The binder covered a surface of the single-stranded DNA-binding protein from Hyphomicrobiales that was formed mainly by β-strands and their adjoining loops, where exposed aromatic and aliphatic side chains lay among charged ones.

The target sequence was: MAGSVNKVILVGYLGADPDVRQMNSGDTVVNMRIATSESWRDRQTGERKEKTEWHSVVIFNEGLAKIAEQYLKKGSKVYIEGQLQTRKWQDQNGNDRYTTEIVLKQYRGELVMLGGGSRDDDEGESRSSRGKQGNHQQQSAGVRDLDDEIPF

The starting design, a helical minibinder of 94 residues, was: DDELLRAILSGEFNPEEVYRALRRLFRAARRNRTARDEAERFLYILMEEDPDNALDYLYFIYKLDNADDGDERALEALAEEAFRILIRFRAANQ

This is the structural model for those sequences.
Amino acid sequence: MAGSVNKVILVGYLGADPDVRQMNSGDTVVNMRIATSESWRDRQTGERKEKTEWHSVVIFNEGLAKIAEQYLKKGSKVYIEGQLQTRKWQDQNGNDRYTTEIVLKQYRGELVMLGGGSRDDDEGESRSSRGKQGNHQQQSAGVRDLDDEIPF
Amino acid sequence: DDELLRAILSGEFNPEEVYRALRRLFRAARRNRTARDEAERFLYILMEEDPDNALDYLYFIYKLDNADDGDERALEALAEEAFRILIRFRAANQ
Repeated sequence: MAGSVNKVILVGYLGADPDVRQMNSGDTVVNMRIATSESWRDRQTGERKEKTEWHSVVIFNEGLAKIAEQYLKKGSKVYIEGQLQTRKWQDQNGNDRYTTEIVLKQYRGELVMLGGGSRDDDEGESRSSRGKQGNHQQQSAGVRDLDDEIPF
Repeated sequence: DDELLRAILSGEFNPEEVYRALRRLFRAARRNRTARDEAERFLYILMEEDPDNALDYLYFIYKLDNADDGDERALEALAEEAFRILIRFRAANQ
């Protein structure tokens, strides 16, 4: 048994529209920048402080990539499950570089749209009640889900 | 390899030699971890030098990581796609 876990969960907002590429093979791949924020009150000044972290999320899972392409845009709120991947490589000057992404691999990962609370038109997907599907291959890749069905 | 990278970035660019080198690079990468690391290094450098196509290069890295050993046709298609991107990159930087 491996005895390890590599899972990243984010709830945050897209900082820009997704970057989408269609390959000659027909595959779709997506990159997104997702912001997460923390806020607190500074004990010494009483002022509200905020810190935002930016995360690079890459979706190789084709079903989820197509959902991201079709429905997500700058400001969309999402729930993501993926895996952290860091690669070490050497640049042209011989310096070590490290590139980290959160990856939704083929047949893995979760992407759930959380509704645009900040948009005016949201009754949200309150109507996105379940479309149950019994198809169960790599279910993290499907949109079958617990509570957060895609409304289509 | 550094020689291919230098040819692409310097503009001393013989298309036929670059195409052959790309095919060789991708073919070696599927069977040998060290060659795969070298191919991925090449692609990561290109992601920085040609950021408009960074997602394409990252896709190639992903496909190399997940290639079946016997799927030479897919790797040929990948090399061909990479070649088209690099030709356009060079033309845009003339």

At the start, the binder's third helix lay against target residues Arg87, Trp89 and their neighbours. Its fourth helix covered the region from Asp19 to Asn31 and extended to Phe60 of the target, while its fifth helix touched Met23 and Asn24. All structures and all effects on binding were computed rather than measured.

The first trial made the edit D52A in a binder loop, where the backbone of Asp52 formed a hydrogen bond with target Arg21. The variant was predicted to perform worse against the target than the starting design, and the edit was dropped. Ala52 kept the backbone hydrogen bond, and binder Tyr59 and Tyr62 gained contacts with target Phe60 and Lys105, respectively. These contacts did not explain the decline, although removing a negative charge near Arg21 may have contributed.

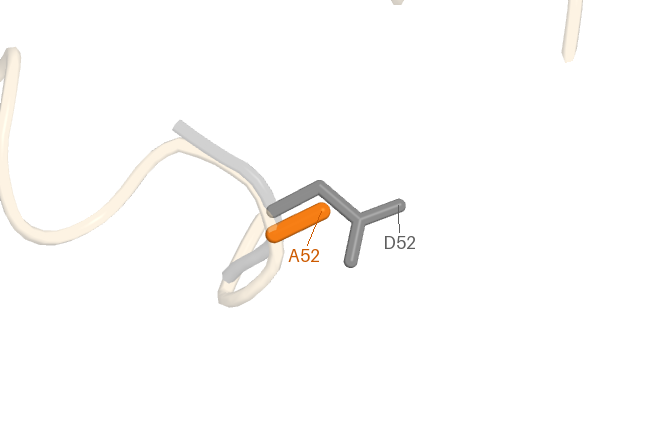
The D52A site is shown with the old side chain in gray and the new one in orange; target residues, blue in the close-ups, were too distant to be drawn here. Here and below, any dashes link polar atoms that lie close in one sampled model; the text follows the consensus of the predictions, so the two can differ.

The next edit, I85V, shortened a side chain in the fifth helix that had no stable contact with the target. The variant won on predicted affinity against the starting design and became the best design so far. Val85 also made no lasting contact, and the only new feature was that binder Arg88 came near the similarly charged target Arg21. The contacts therefore offered no explanation for the gain.

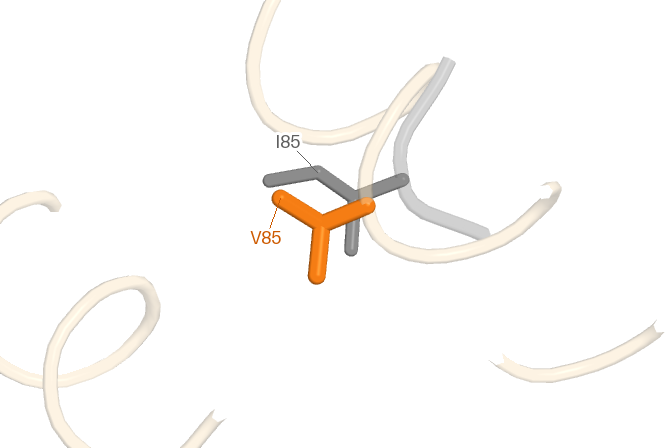
The I85V site is shown, with no target residue near enough to be drawn.

In the fourth helix, L58F replaced a leucine that rested against target Val58 and Glu101. The variant was expected to bind less tightly than the best design so far, and leucine was retained. Phe58 kept both contacts and reached target Phe60, but target Arg87 lost its hydrogen bond with binder Tyr44 and its contact with binder Ile61. The rigid ring may have disturbed the neighbouring fit while offering no polar partner to Glu101.

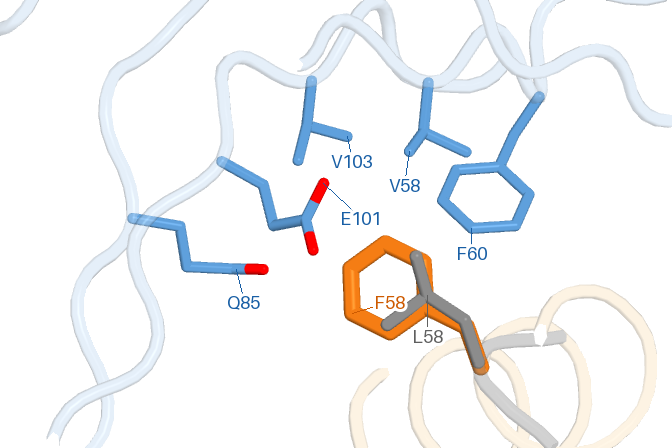
The L58F edit is shown with target Val58, Phe60, Gln85, Glu101 and Val103.

The edit R84H changed a fifth-helix arginine that only grazed target Asn24. In the prediction, the variant bound about as well as the best design so far, and it was not carried forward. His84 had no persistent target contact, and binder Arg88 no longer lay close to target Arg21. The marginal contact at position 84 apparently contributed little.

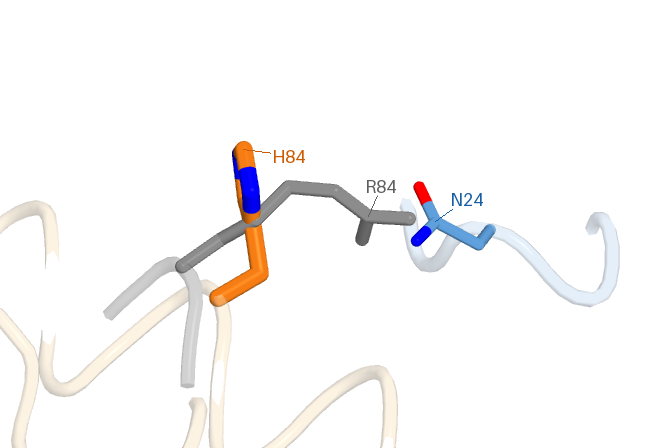
The R84H edit is shown with target Asn24.

In the third helix, I45F replaced an isoleucine nestled against target Trp89, Asp91 and Gln92. The variant was computed to perform far worse than the best design so far and was discarded. It could not be placed reliably on the target, so no new contacts could be assigned. The space beside Trp89 plausibly suited a compact, branched side chain and could not accommodate a phenyl ring.

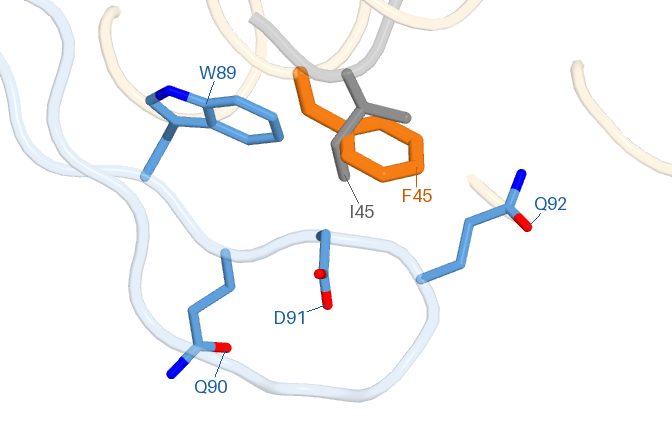
The I45F edit is shown with target Trp89, Gln90, Asp91 and Gln92.

The edit K63R exchanged one basic residue for another in the fourth helix, where Lys63 formed a salt bridge with target Asp27. Against the best design so far, the variant lost on predicted affinity, and lysine stayed. Arg63 made only glancing contact with target Ser25 and Asp27. Because the charge was unchanged, the loss of the salt bridge suggested that the length and shape of lysine mattered here.

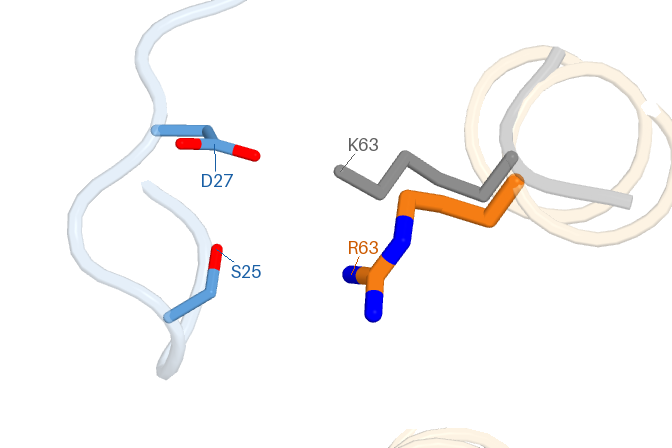
The K63R edit is shown with target Ser25 and Asp27.

The following trial tested R41N in the third helix. Arg41 lay against target Gln90 and formed hydrogen bonds to the backbone of Gln90 and Asp91. The variant was expected to bind more tightly than the best design so far, and the edit was carried forward alongside I85V. Asn41 kept the contact and backbone hydrogen bond with Gln90 and also touched target Trp89, although the bond to Asp91 was lost, as was the contact between binder Leu58 and target Val58. A short, neutral amide may have fitted more closely against this strand while still satisfying its backbone.

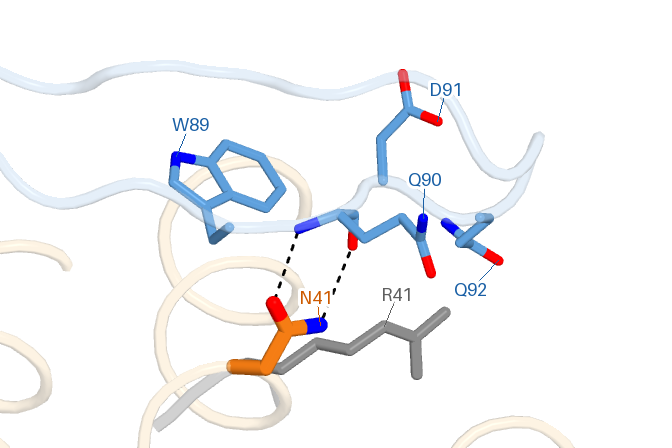
The R41N edit is shown with target Trp89, Gln90, Asp91 and Gln92.

The edit Y62V replaced a fourth-helix tyrosine that leaned on target Phe60 and formed a hydrogen bond to the backbone of target Gln106. The variant was predicted to bind far less avidly than the best design so far and was not kept. No trustworthy bound arrangement emerged. Valine lacks both the aromatic ring and the hydroxyl group and is less favorable in a helix, and any of these differences could have contributed.

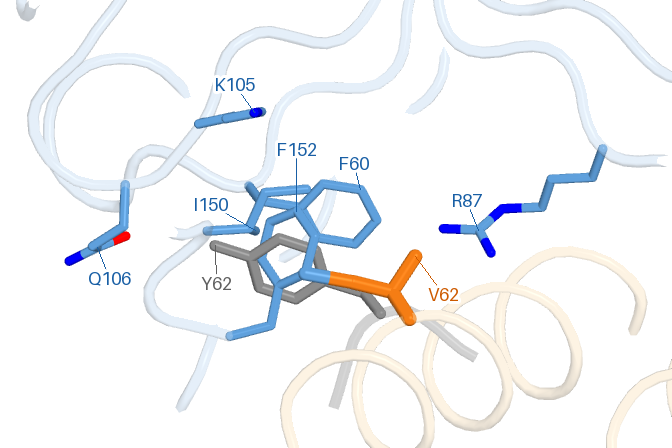
The Y62V edit is shown with nearby target residues, including Phe60, Arg87, Lys105 and Gln106.

With D52R, the trials returned to the loop aspartate whose backbone bonded to target Arg21. The modelled variant performed worse than the best design so far, so Asp52 remained. Arg52 merely brushed Arg21, and the backbone hydrogen bond was gone. Since alanine had kept that bond and still fared worse, the shared cause may have been loss of the aspartate side chain, which could both attract Arg21 and stabilize the turn into the fourth helix.

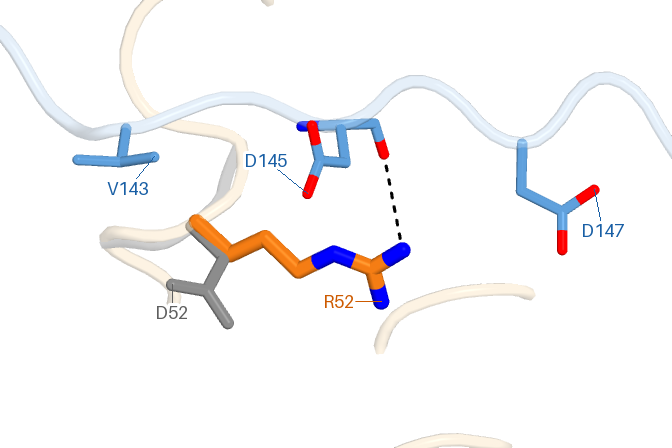
The D52R edit is shown with the old binder superimposed on the new pose, together with target Val143, Asp145 and Asp147.

Nearby in the fourth helix, D56N altered an aspartate that lay against target Arg21 and formed a salt bridge with it. The variant lost to the best design so far on computed affinity and was set aside. Asn56 still reached Arg21, but through a hydrogen bond alone. As the two side chains are similar in size, the result pointed to the value of a negative charge at this position.

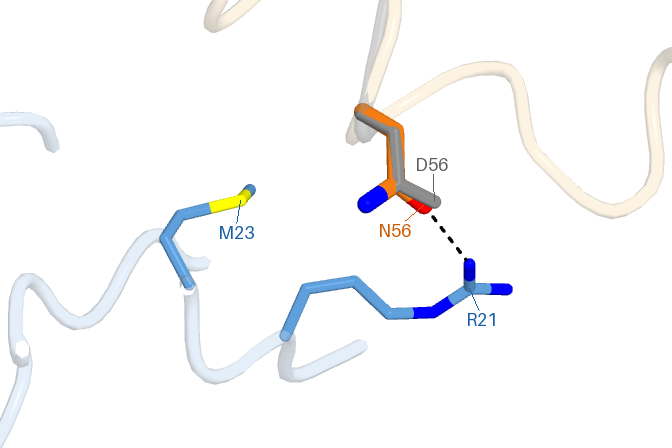
The D56N edit is shown with target Arg21 and Met23.

The edit D1M changed the binder's first residue, which lay in a loop without sustained target contact. The variant was expected to bind as well as the best design so far, and the edit was not adopted. Met1 likewise did not engage the target. Binder Asp56 and Leu58 gained contacts with target Met23 and Val58, respectively, with no evident benefit.

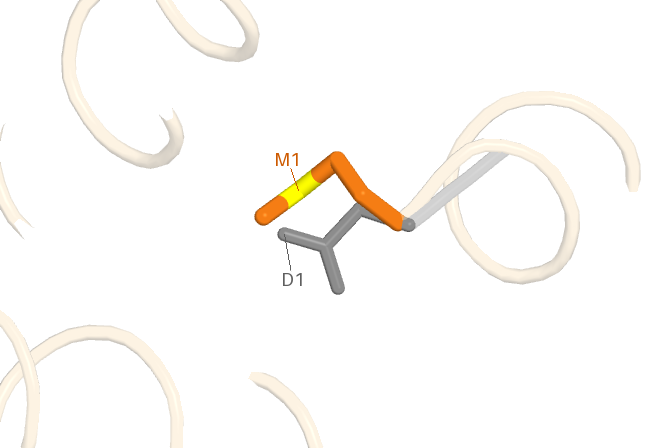
The D1M site is shown, with no target residue within drawing distance.

The edit L58R revisited the fourth-helix leucine, which at this stage touched only target Glu101. The variant was predicted to bind more avidly than the best design so far, and the edit joined I85V and R41N. Arg58 lay against target Phe60 and Glu101, formed a salt bridge with Glu101 and made a hydrogen bond to target Gln85. Phenylalanine had also reached Phe60, so the gain more probably arose from a flexible side chain whose charged tip complemented the polar residues of this site.

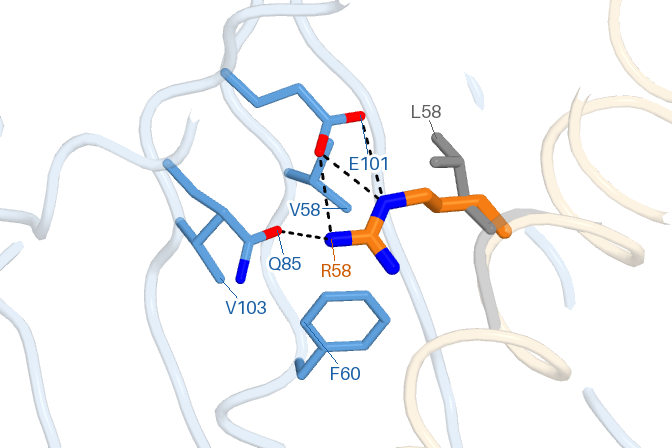
The L58R edit is shown with target Val58, Phe60, Gln85, Glu101 and Val103.

One turn earlier in the same helix, L55Y replaced a leucine seated across target Asp19, Val20, Arg21, Val29, Val30 and Asn31. The variant was computed to perform worse than the best design so far, and leucine was kept. Tyr55 gained a hydrogen bond to Asn31 but touched only that residue and Asp19, and binder Phe60 lost contact with target Met23. The larger ring seemed unable to settle across the strands, and the new hydrogen bond apparently did not compensate.

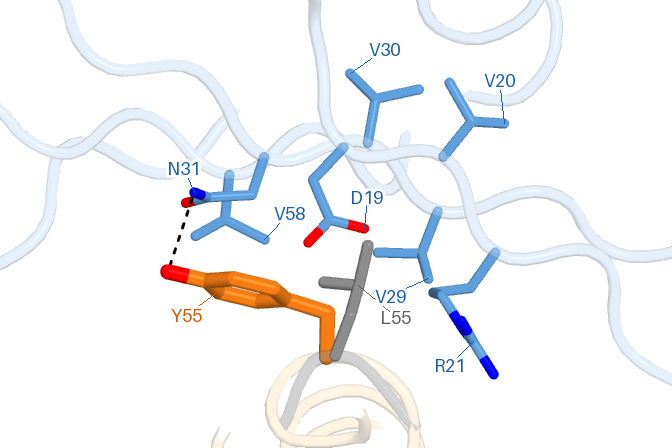
The L55Y edit is shown with nearby target residues, including Asp19, Val20, Arg21, Val29, Val30 and Asn31.

In the third helix, E40I replaced a glutamate that formed a salt bridge with target Arg87. The variant tied with the best design so far on predicted affinity and was not carried forward. Ile40 rested against Arg87 instead. Nonpolar contact with the arginine may have offset the lost ion pair, or that pair may have mattered little because binder Asp65 also paired with Arg87.

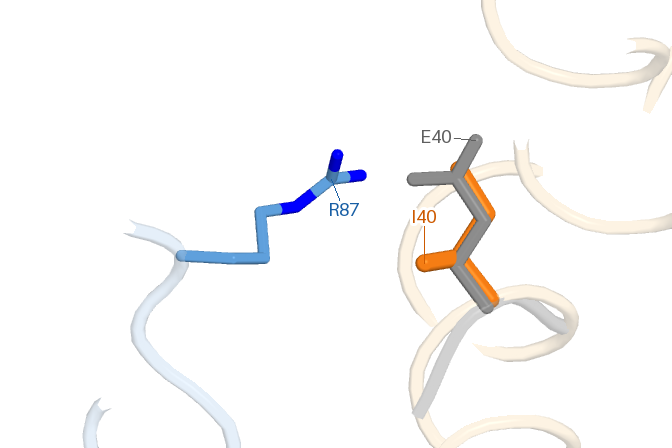
The E40I edit is shown with target Arg87.

The edit E80R reversed the charge of a fifth-helix residue that had no consistent contact with the target. The variant was expected to bind about as tightly as the best design so far, and Glu80 was retained. Arg80 found no target partner either, consistent with a position outside the interface.

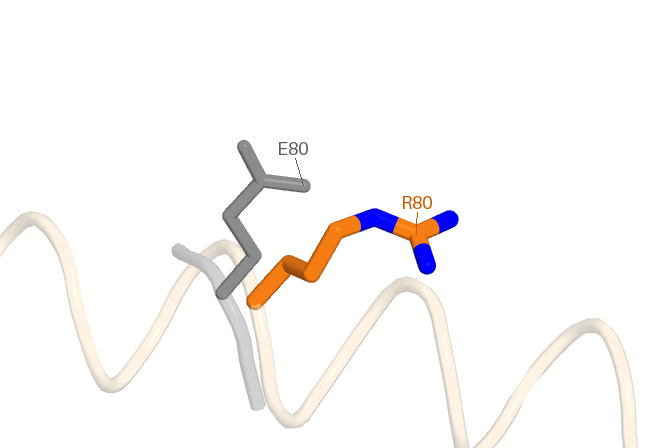
The E80R site is shown, with no target residue close enough to appear.

The best design overall combined R41N, L58R and I85V. It was predicted to bind far better than the starting design, and its interface was modelled with confidence.

Its sequence was: DDELLRAILSGEFNPEEVYRALRRLFRAARRNRTARDEAENFLYILMEEDPDNALDYRYFIYKLDNADDGDERALEALAEEAFRVLIRFRAANQ

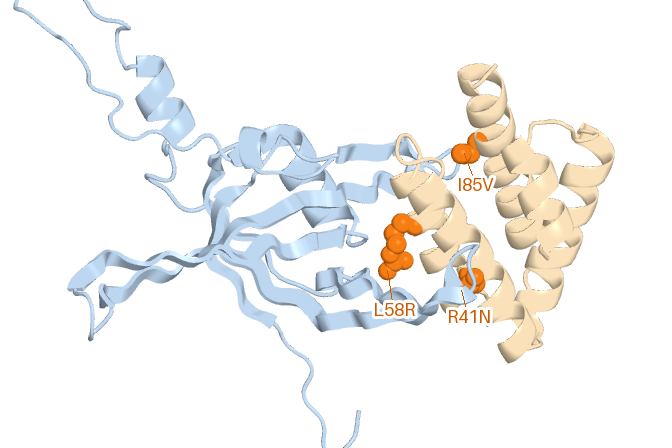
The final complex is shown with the target in pale blue, the binder in pale orange and the side chains that differ from the starting design as orange spheres.

Taken together, the predictions favored an interface carried by the binder's third and fourth helices. Around target Trp89, they favored a short hydrogen-bonding amide at binder position 41 and a compact aliphatic side chain at 45. In the fourth helix, they favored leucine at 55 to span the target strands, and tyrosine at 62 to reach target Phe60 and the Gln106 backbone. The preferred charges matched their surroundings: aspartates at 52 and 56 near target Arg21, arginine at 58 facing target Glu101 and Gln85, and lysine at 63 opposite target Asp27. Binder Tyr44, Glu48, Glu49, Tyr59, Asp65 and Glu81 also made contacts, but their importance was not tested.

The predictions disfavored aromatic replacements at 45, 55 and 58, valine at 62, arginine at 63 and removal of the acidic side chains near Arg21, with the largest penalties at 45 and 62. Position 40 accepted either glutamate or isoleucine. Edits with little or no target contact were generally neutral, apart from valine at 85, which was favored for reasons the contacts did not reveal.